# Reading a nanobody interface on a cyanobacterial nucleotidyltransferase, mutation by mutation

The target is a nucleotidyltransferase from Cyanophyceae; the sequence may be one domain of it.

Target: MAKTIAQLTPAERLQFDPTRNLGQSLAPQRWESAWSRLPELKKLLQDEFGATRVVVFGSLAAKETFTCWSDIDLAVWGIVPERFYAAVAVLNDQSPDIKVDLVDAERCRSLVLRQVIEDEGVEL

Starting nanobody, with both chains numbered sequentially: QVQLVESGGGLVQAGGSLRLSCAASGSISDFLQMGWYRQAPGKQREVVATSLIPGIIDYADSVKGRFTISRDNDKNTVDLQMNNLKPEDTADYYCRAHELGRGGPGAKYWGQGTQVTVSS

Co-folded model of the target and the binder:
Amino acid sequence: MAKTIAQLTPAERLQFDPTRNLGQSLAPQRWESAWSRLPELKKLLQDEFGATRVVVFGSLAAKETFTCWSDIDLAVWGIVPERFYAAVAVLNDQSPDIKVDLVDAERCRSLVLRQVIEDEGVEL
Amino acid sequence: QVQLVESGGGLVQAGGSLRLSCAASGSISDFLQMGWYRQAPGKQREVVATSLIPGIIDYADSVKGRFTISRDNDKNTVDLQMNNLKPEDTADYYCRAHELGRGGPGAKYWGQGTQVTVSS
């Protein structure tokens, strides 16, 4: 059954956009690899940097949007500010093939990003 | 609309075993994560065990080797076998499920909780 463009959700429009090759860039094995390392990344944040809460968000939470260019998006609480960029460096050393974007949830000033984390995030 | 239904809580002696079960009811959904959390009196809720797609399992250090999570994706159930129970395992246990998103956010569900009391 074919839908008109007006009947598509925003995500469906992205998938059917003729200028976008999302389906050709999907990376389900990369998605699984990213998920498989999350427990180790969480433990490192907790044990070495004092994290009290870790949330994954972004395309990892929505498999049909995860591409070969997608990052691991994590939000973290409890890391003292002077240790934050050290945490970023250590996480990326542990995940050299998939970039880790770490957000300091306690210092994040974007209301939109905070809402995405709360609404879409998967708590680890 | 999904509801999580927990069962299996109760009173048990230290060293004993309990099996918690959680079933998703309502609309059929694919779940990215199903798992168990607990909250002891006066403490913050903590993760106990989670089952992630594609079947990756994570346990809290305090329960490793004693608790086993198992998941049936066809029935949308997640069970927690708790062996060698200790008084510090006393808590309200909550089932959690997180739907797999399909280009938008997946819904999050919590159960109402089941009480586990381990007497010394």
């Amino acid at each position: 059954m074919a839908k008109t463009i007006a009947q598509l959700t925003p995500a469906e429009r992205l998938q059917f956009d003729p200028t976008r090759n999302l389906g050709q860039s999907l990376a389900p094995q990369r998605w699984e690899s990213a998920w498989s390392r999350l427990p180790e990344l969480k433990k490192l944040l907790q044990d070495e940097f004092g994290a009290t809460r870790v949330v994954v968000f972004g395309s990892l939470a929505a498999k049909e949007t995860f591409t070969c260019w997608s990052d691991i998006d994590l939000a973290v609480w409890g890391i003292v500010p002077e240790r934050f960029y050290a945490a970023v460096a250590v996480l990326n050393d542990q995940s050299p093939d998939i970039k880790v974007d770490l957000v300091d949830a306690e210092r994040c000033r974007s209301l939109v990003l905070r809402q995405v984390i709360e609404d879409e995030g998967v708590e680890l | 609309q999904v509801q999580l239904v927990e069962s299996g809580g109760g009173l048990v002696q230290a060293g004993g075993s309990l099996r918690l079960s959680c079933a998703a009811s309502g609309s059929i959904s694919d779940f990215l994560q199903m798992g168990w959390y607990r909250q002891a009196p006066g403490k913050q809720r903590e993760v106990v065990a989670t089952s992630l797609i594609p079947g990756i399992i994570d346990y809290a250090d305090s329960v490793k080797g004693r608790f086993t999570i198992s998941r049936d994706n066809d029935k949308n159930t997640v069970d927690l076998q708790m062996n060698n129970l200790k008084p510090e395992d006393t808590a309200d246990y909550y089932c959690r499920a997180h739907e797999l998103g399909r280009g938008g956010p997946g819904a999050k569900y919590w159960g109402q909780g089941t009480q586990v009391t381990v007497s010394s």

Every structure and every outcome below is computed, a model's opinion of the interface that no lab has measured.

## 1. P54F/G103T

P54 sits in CDR2 and has no lasting contact with the target. G103, in CDR3, only grazes A11, A62 and T65. This variant changes both, and it is predicted to boost binding, so it becomes the current lead. F54 now lies against W31, E32 and W35 on a target helix, while T103 still makes only light contact, with A62, E64 and T65. An aromatic ring suits a patch with two tryptophans, which probably helps, but the two mutations were not separated.

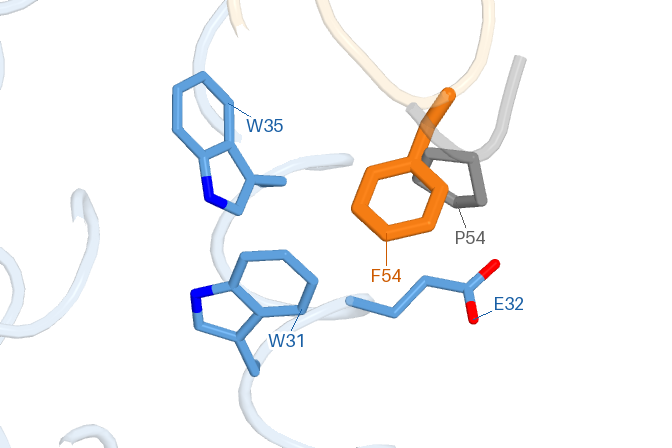
P54F in close-up, with the old side chain in gray, the new one in orange and target residues W31, E32 and W35 in blue. Each close-up shows one of several predicted models, with close polar atoms joined by dashes; some don't hold up in repeat predictions, and the text doesn't count them.

## 2. G104T

G104 is the next residue along CDR3, lightly touching the target's A62 and T65. Replacing it with threonine is predicted to leave binding about unchanged, and the current lead stays. T104 brushes A61 and A62 instead. The added side chain finds no substantial new contact, which may be why little changes.

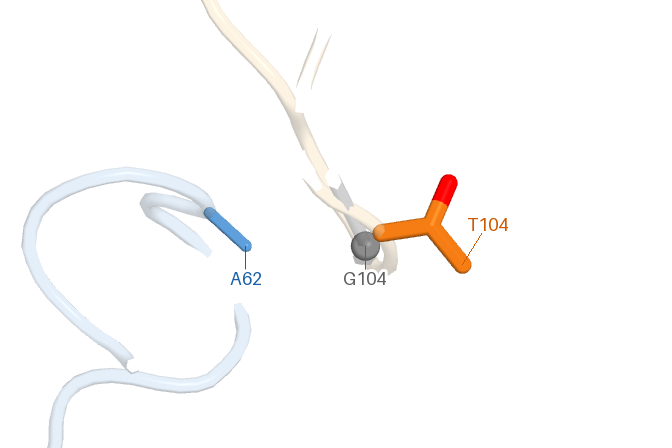
G104T in close-up, with target residue A62.

## 3. D30F

D30 is in CDR1 and makes no lasting contact in the current lead. This variant swaps its small, charged side chain for a large aromatic one. It is predicted to diminish binding greatly, and is dropped. The model no longer settles on a placement it trusts, so F30's contacts can't be read reliably and the cause stays open.

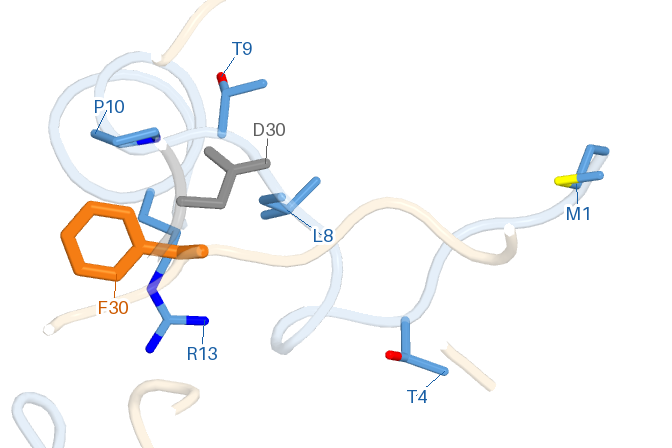
D30F in close-up, with target residues M1, T4, L8, T9, P10 and R13.

## 4. F54H

F54 now rests on W31, E32 and W35. Histidine keeps a ring at this position but makes it smaller and more polar. The prediction is diminished binding, so F54 stays. H54 hydrogen-bonds to E32 and still touches W35, but its contact with W31 is gone. The new polar contact apparently doesn't repay the lost apolar one.

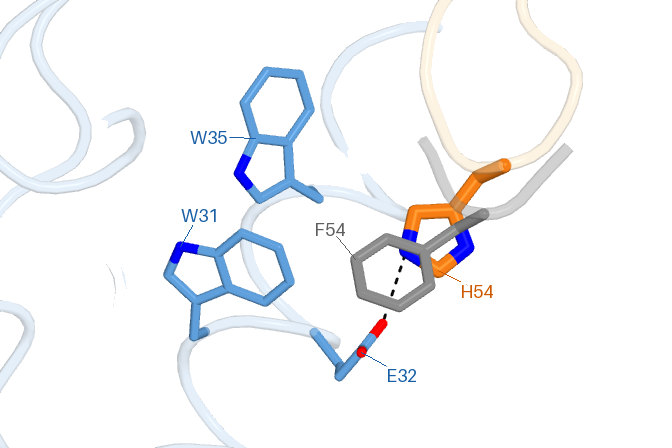
F54H in close-up, with target residues W31, E32 and W35.

## 5. D30L/L100V

Two loops change here. D30 in CDR1 is still without a lasting contact, while L100 in CDR3 lies against the target's W31 and K63. Together the mutations are predicted to diminish binding, and the current lead is kept. V100 holds on to W31 but loses K63, and L30 only skims W31. K108 also loses its contacts with D119 and E120. Valine's shorter side chain may reach less well, though the pair can't be untangled.

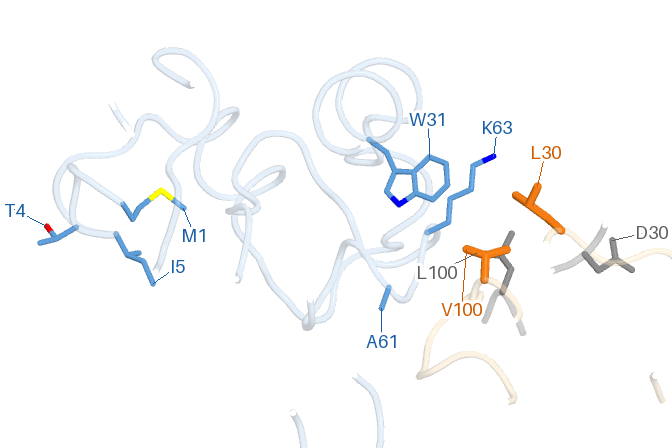
L100V and D30L in close-up, with target residues M1, T4, I5, W31, A61 and K63.

## 6. D58M

D58, in CDR2, forms a salt bridge with the target's K42. Methionine gives up that charge pairing for a longer, apolar side chain. Even so, the variant is predicted to boost binding, and it is the new current lead. M58 touches P39, K42 and L124, joining a helix to the C-terminal loop. Broader apolar contact probably outweighs the lost salt bridge. D30 also now pairs with K63.

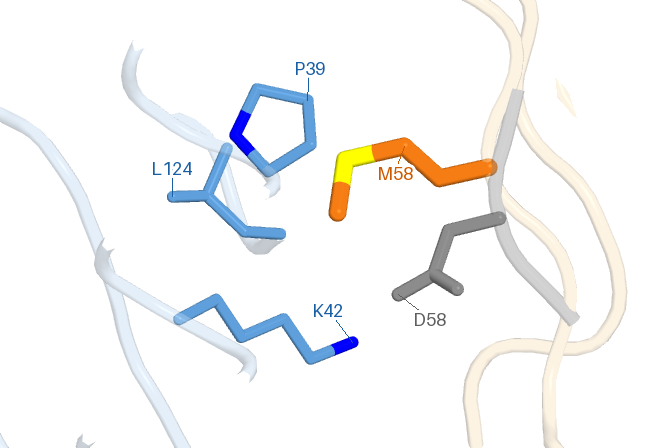
D58M in close-up, with target residues P39, K42 and L124.

## 7. F54R

Back to F54, still set against W31, E32 and W35. Arginine is long and positively charged, and E32 offers it a partner. Binding is nonetheless predicted to diminish greatly, and F54 is retained. R54 does form a salt bridge with E32, but it loses both tryptophans. One charge pair seems a poor trade for that aromatic contact.

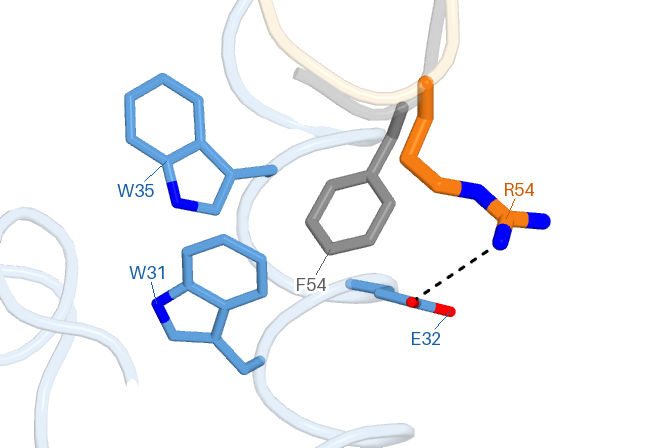
F54R in close-up, with target residues W31, E32 and W35.

## 8. F54W/T103E

This variant enlarges the aromatic at 54 and puts a negative charge at 103, where T103 had only lightly touched T19, K63 and T65. A large drop follows: it is predicted to diminish binding strongly, and the current lead survives. W54 keeps all three of F54's contacts, while E103 sits near the target's E64, a like charge. Repulsion there may contribute, but the pairing leaves tryptophan itself unjudged.

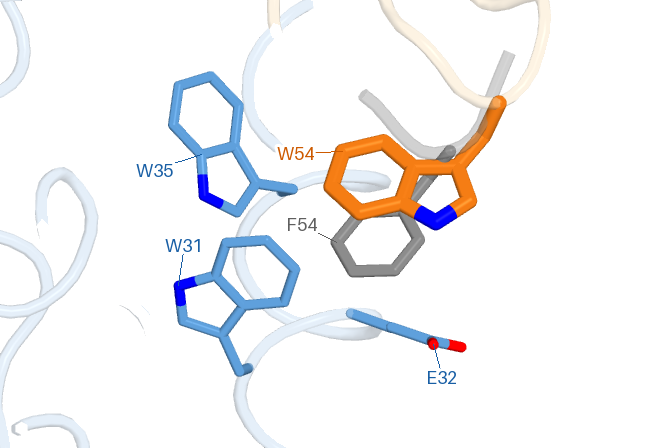
F54W in close-up, with target residues W31, E32 and W35.

## 9. F54V/P105S

Here F54 becomes a small, branched aliphatic, and P105, a CDR3 residue resting on the target's E120, becomes serine. The pair is predicted to diminish binding greatly and is not carried forward. S105 still reaches E120, whereas V54 touches only E32 and misses both tryptophans. Valine's smaller size is a plausible cause, although serine's share is unknown.

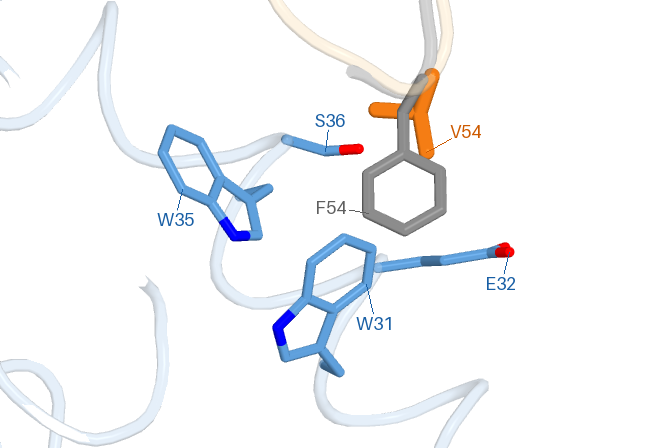
F54V in close-up, with target residues W31, E32, W35 and S36.

## 10. F54I

Isoleucine, tried alone, asks whether a bulkier aliphatic can stand in for F54 on W31, E32 and W35. Binding is predicted to diminish greatly, so phenylalanine remains. I54 keeps E32 and W35 but loses W31, and neighboring I53 lets go of W35. Being apolar doesn't appear to be enough here; the aromatic ring seems to matter.

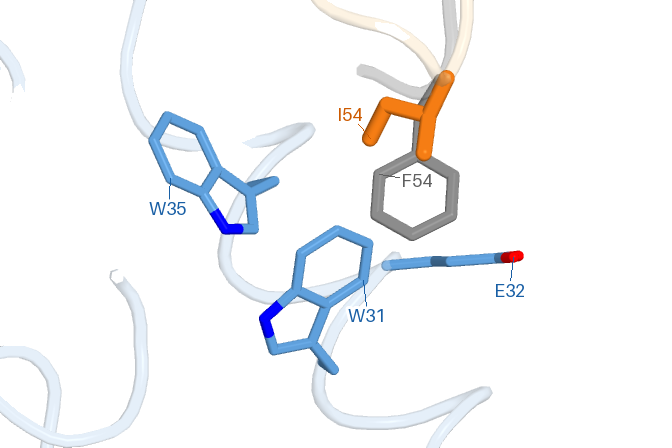
F54I in close-up, with target residues W31, E32 and W35.

## 11. H98F

H98, near the start of CDR3, contacts the target's E120 and V122. Phenylalanine makes it larger and less polar. The predicted binding is about the same, and the current lead is unchanged. F98 keeps both contacts and adds G121. R102 gains a salt bridge with E64 while D30 loses its own with K63, so gains and losses may roughly cancel.

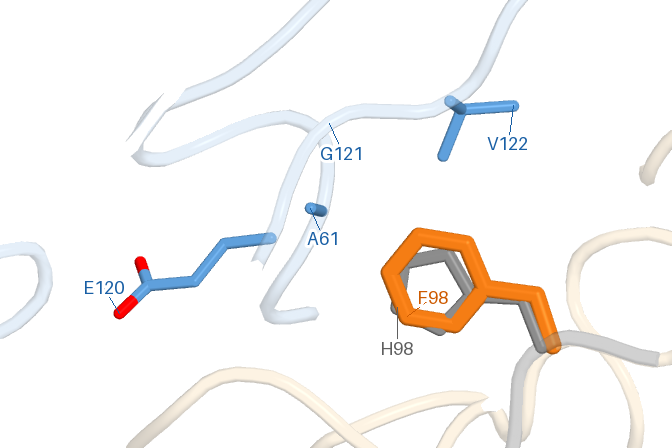
H98F in close-up, with target residues A61, E120, G121 and V122.

## 12. M58F

M58 touches P39, K42 and L124. This variant asks whether an aromatic serves as well as methionine's flexible chain. It is predicted to diminish binding, and M58 stays. F58 reaches the same three residues, so its own contacts don't explain the result. Elsewhere, D30 loses its salt bridge with K63, L32 leaves V122 and P105 leaves E120.

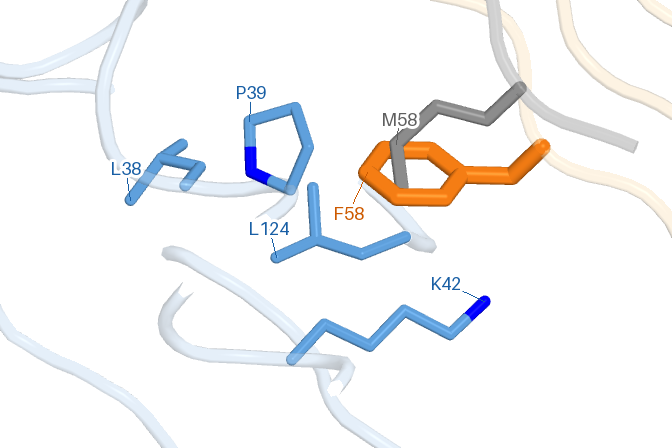
M58F in close-up, with target residues L38, P39, K42 and L124.

## 13. F54V/K108S

Valine returns at 54, this time with a change at K108. That CDR3 lysine touches D119 and E120, and its side chain hydrogen-bonds to the backbone of E118 and G121. The double variant is predicted to diminish binding greatly, leaving the current lead in place. V54 keeps W31 and W35 but loses E32, and S108 makes no lasting contact. Serine is shorter and uncharged, so losing lysine's reach may hurt, but neither mutation can be blamed alone.

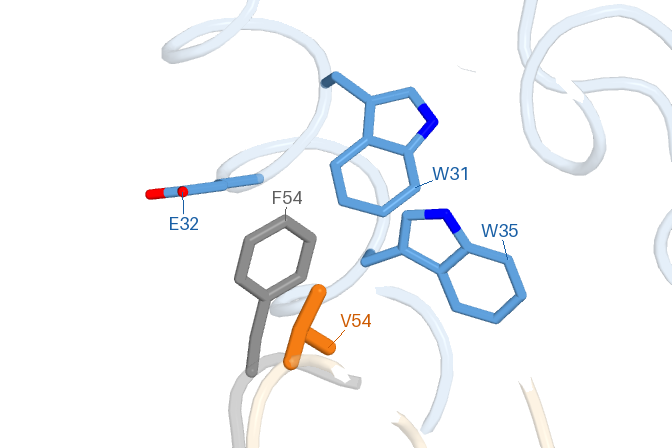
F54V in close-up, with target residues W31, E32 and W35.

## 14. L32E

L32, in CDR1, lies against the target's W35, A61 and V122. Glutamate replaces that apolar contact with a negative charge. The variant is predicted to boost binding and becomes the current lead. E32 of the binder forms a salt bridge with the target's K63, taking over from D30, which loses its own. R102 also pairs with E64. Opposite charges at K63 probably favor the change, despite the apolar contacts given up.

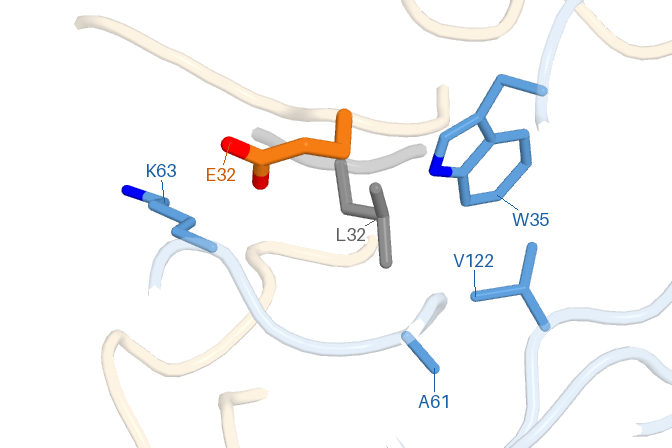
L32E in close-up, with target residues W35, A61, K63 and V122.

## 15. M58F

The earlier mutation at M58 is repeated now that E32 is in the binder. M58 still contacts P39, K42 and L124. This time the variant is predicted to diminish binding greatly, and methionine is kept. The whole binder shifts on the target, and F58 ends up against E64, away from all three former partners. Why phenylalanine would prompt that shift isn't clear from the contacts.

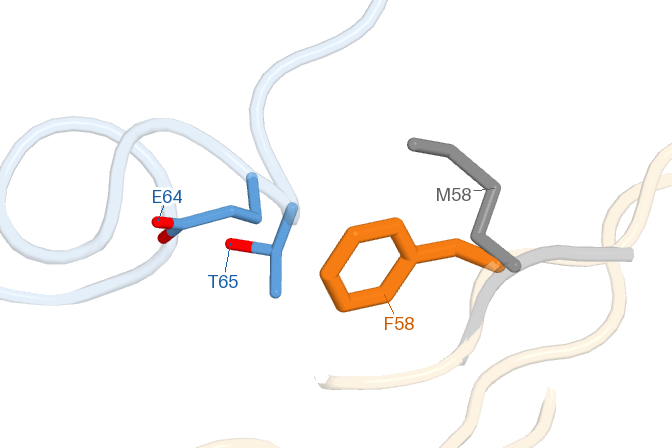
M58F in close-up, with the old binder laid onto the new pose and target residues E64 and T65.

## 16. L100A

L100 now touches A61, A62 and K63 on the target's loop. Alanine trims it to a stub. Binding is predicted to diminish greatly, so L100 remains. A100 keeps A62 and K63 but loses A61; P105 also leaves E120, and K108 drops its hydrogen bond to the backbone of D119. The likeliest reason is the loss of apolar bulk.

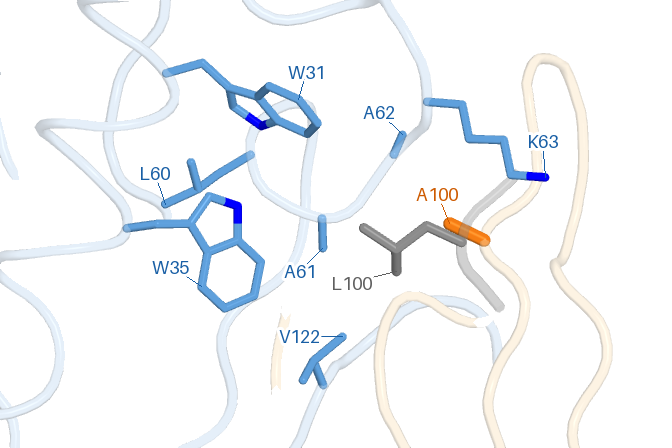
L100A in close-up, with target residues W31, W35, L60, A61, A62, K63 and V122.

## 17. L100A/T103G

The same alanine is paired with a return to glycine at 103, where T103 rests on T65. This variant too is predicted to diminish binding greatly, and the current lead holds. A100 keeps only K63, and G103 makes just slight contact with A62, K63 and T65. Since L100A alone already fell far, the pair says little about T103.

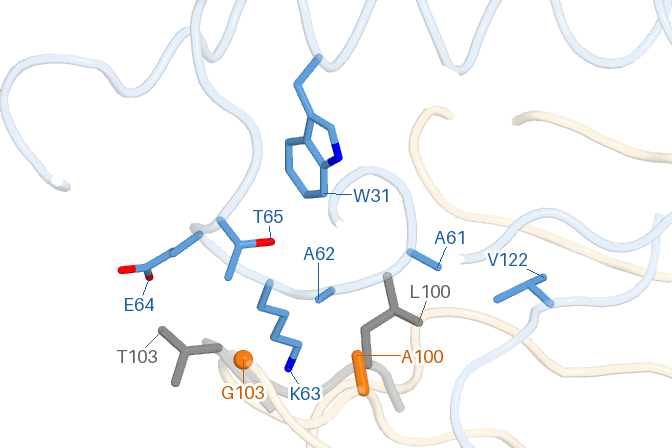
L100A and T103G in close-up, with target residues W31, A61, A62, K63, E64, T65 and V122.

## 18. G101S

G101 bonds to the target through its backbone, which hydrogen-bonds with the backbone of K63. Serine adds a small polar side chain. Predicted binding is about level, so the current lead is not replaced. S101 keeps the backbone bond, which may be why the mutation is tolerated, even though R102 loses its salt bridge with E64 and P105 its contact with E120.

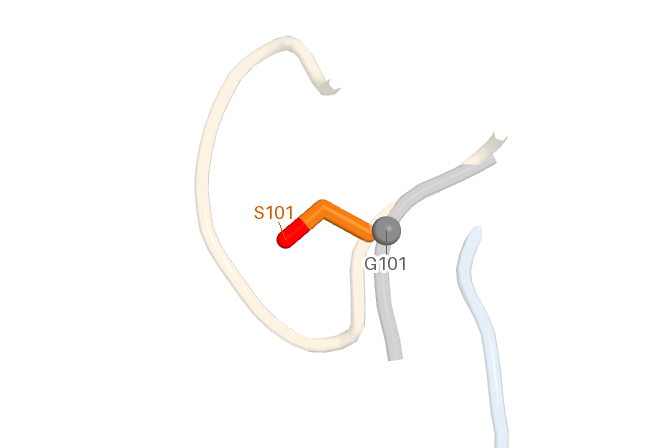
G101S in close-up, with no target residue close enough to be drawn.

## The final design

The best design is the variant from trial 14, carrying L32E, P54F, D58M and G103T. Its binding is predicted to be far stronger than the starting nanobody's.

Final nanobody: QVQLVESGGGLVQAGGSLRLSCAASGSISDFEQMGWYRQAPGKQREVVATSLIFGIIMYADSVKGRFTISRDNDKNTVDLQMNNLKPEDTADYYCRAHELGRTGPGAKYWGQGTQVTVSS

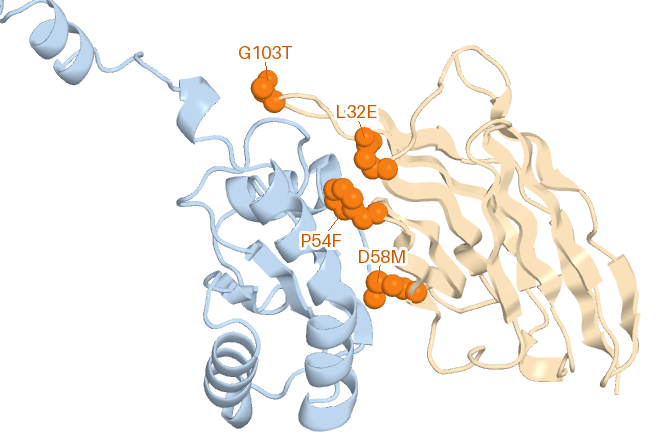
The whole final complex, with the target in pale blue, the binder in pale orange and the side chains that differ from the start as orange spheres.

## What this target wants from a binder

The predictions favor an aromatic, uncharged side chain at binder position 54, facing W31, E32 and W35. Histidine, arginine and isoleucine each fall short alone. Valine and tryptophan were tried only alongside other mutations, so tryptophan in particular remains open.

At 58, they favor a long, flexible, apolar side chain beside P39, K42 and L124. Methionine beats aspartate, and phenylalanine loses twice, for reasons the contacts leave unclear.

At 32, a negative charge that can pair with K63 is expected to beat leucine. At 100, leucine's bulk looks important: alanine is costly by itself, while valine was tested only with D30L. Large apolar residues at 30 look risky, most clearly phenylalanine.

Threonine at 103 came in with P54F, so its own value is unproven; glutamate there puts a like charge near E64 and is best avoided. K108 makes several contacts worth keeping, though its loss was never tested alone. Positions 98, 101 and 104 tolerated the single changes tried.

Two spots remain unexplored: the binder's D61 lies near the target's D47, and its K64 near K43. Both are like-charge pairs, so they are reasonable places to try next.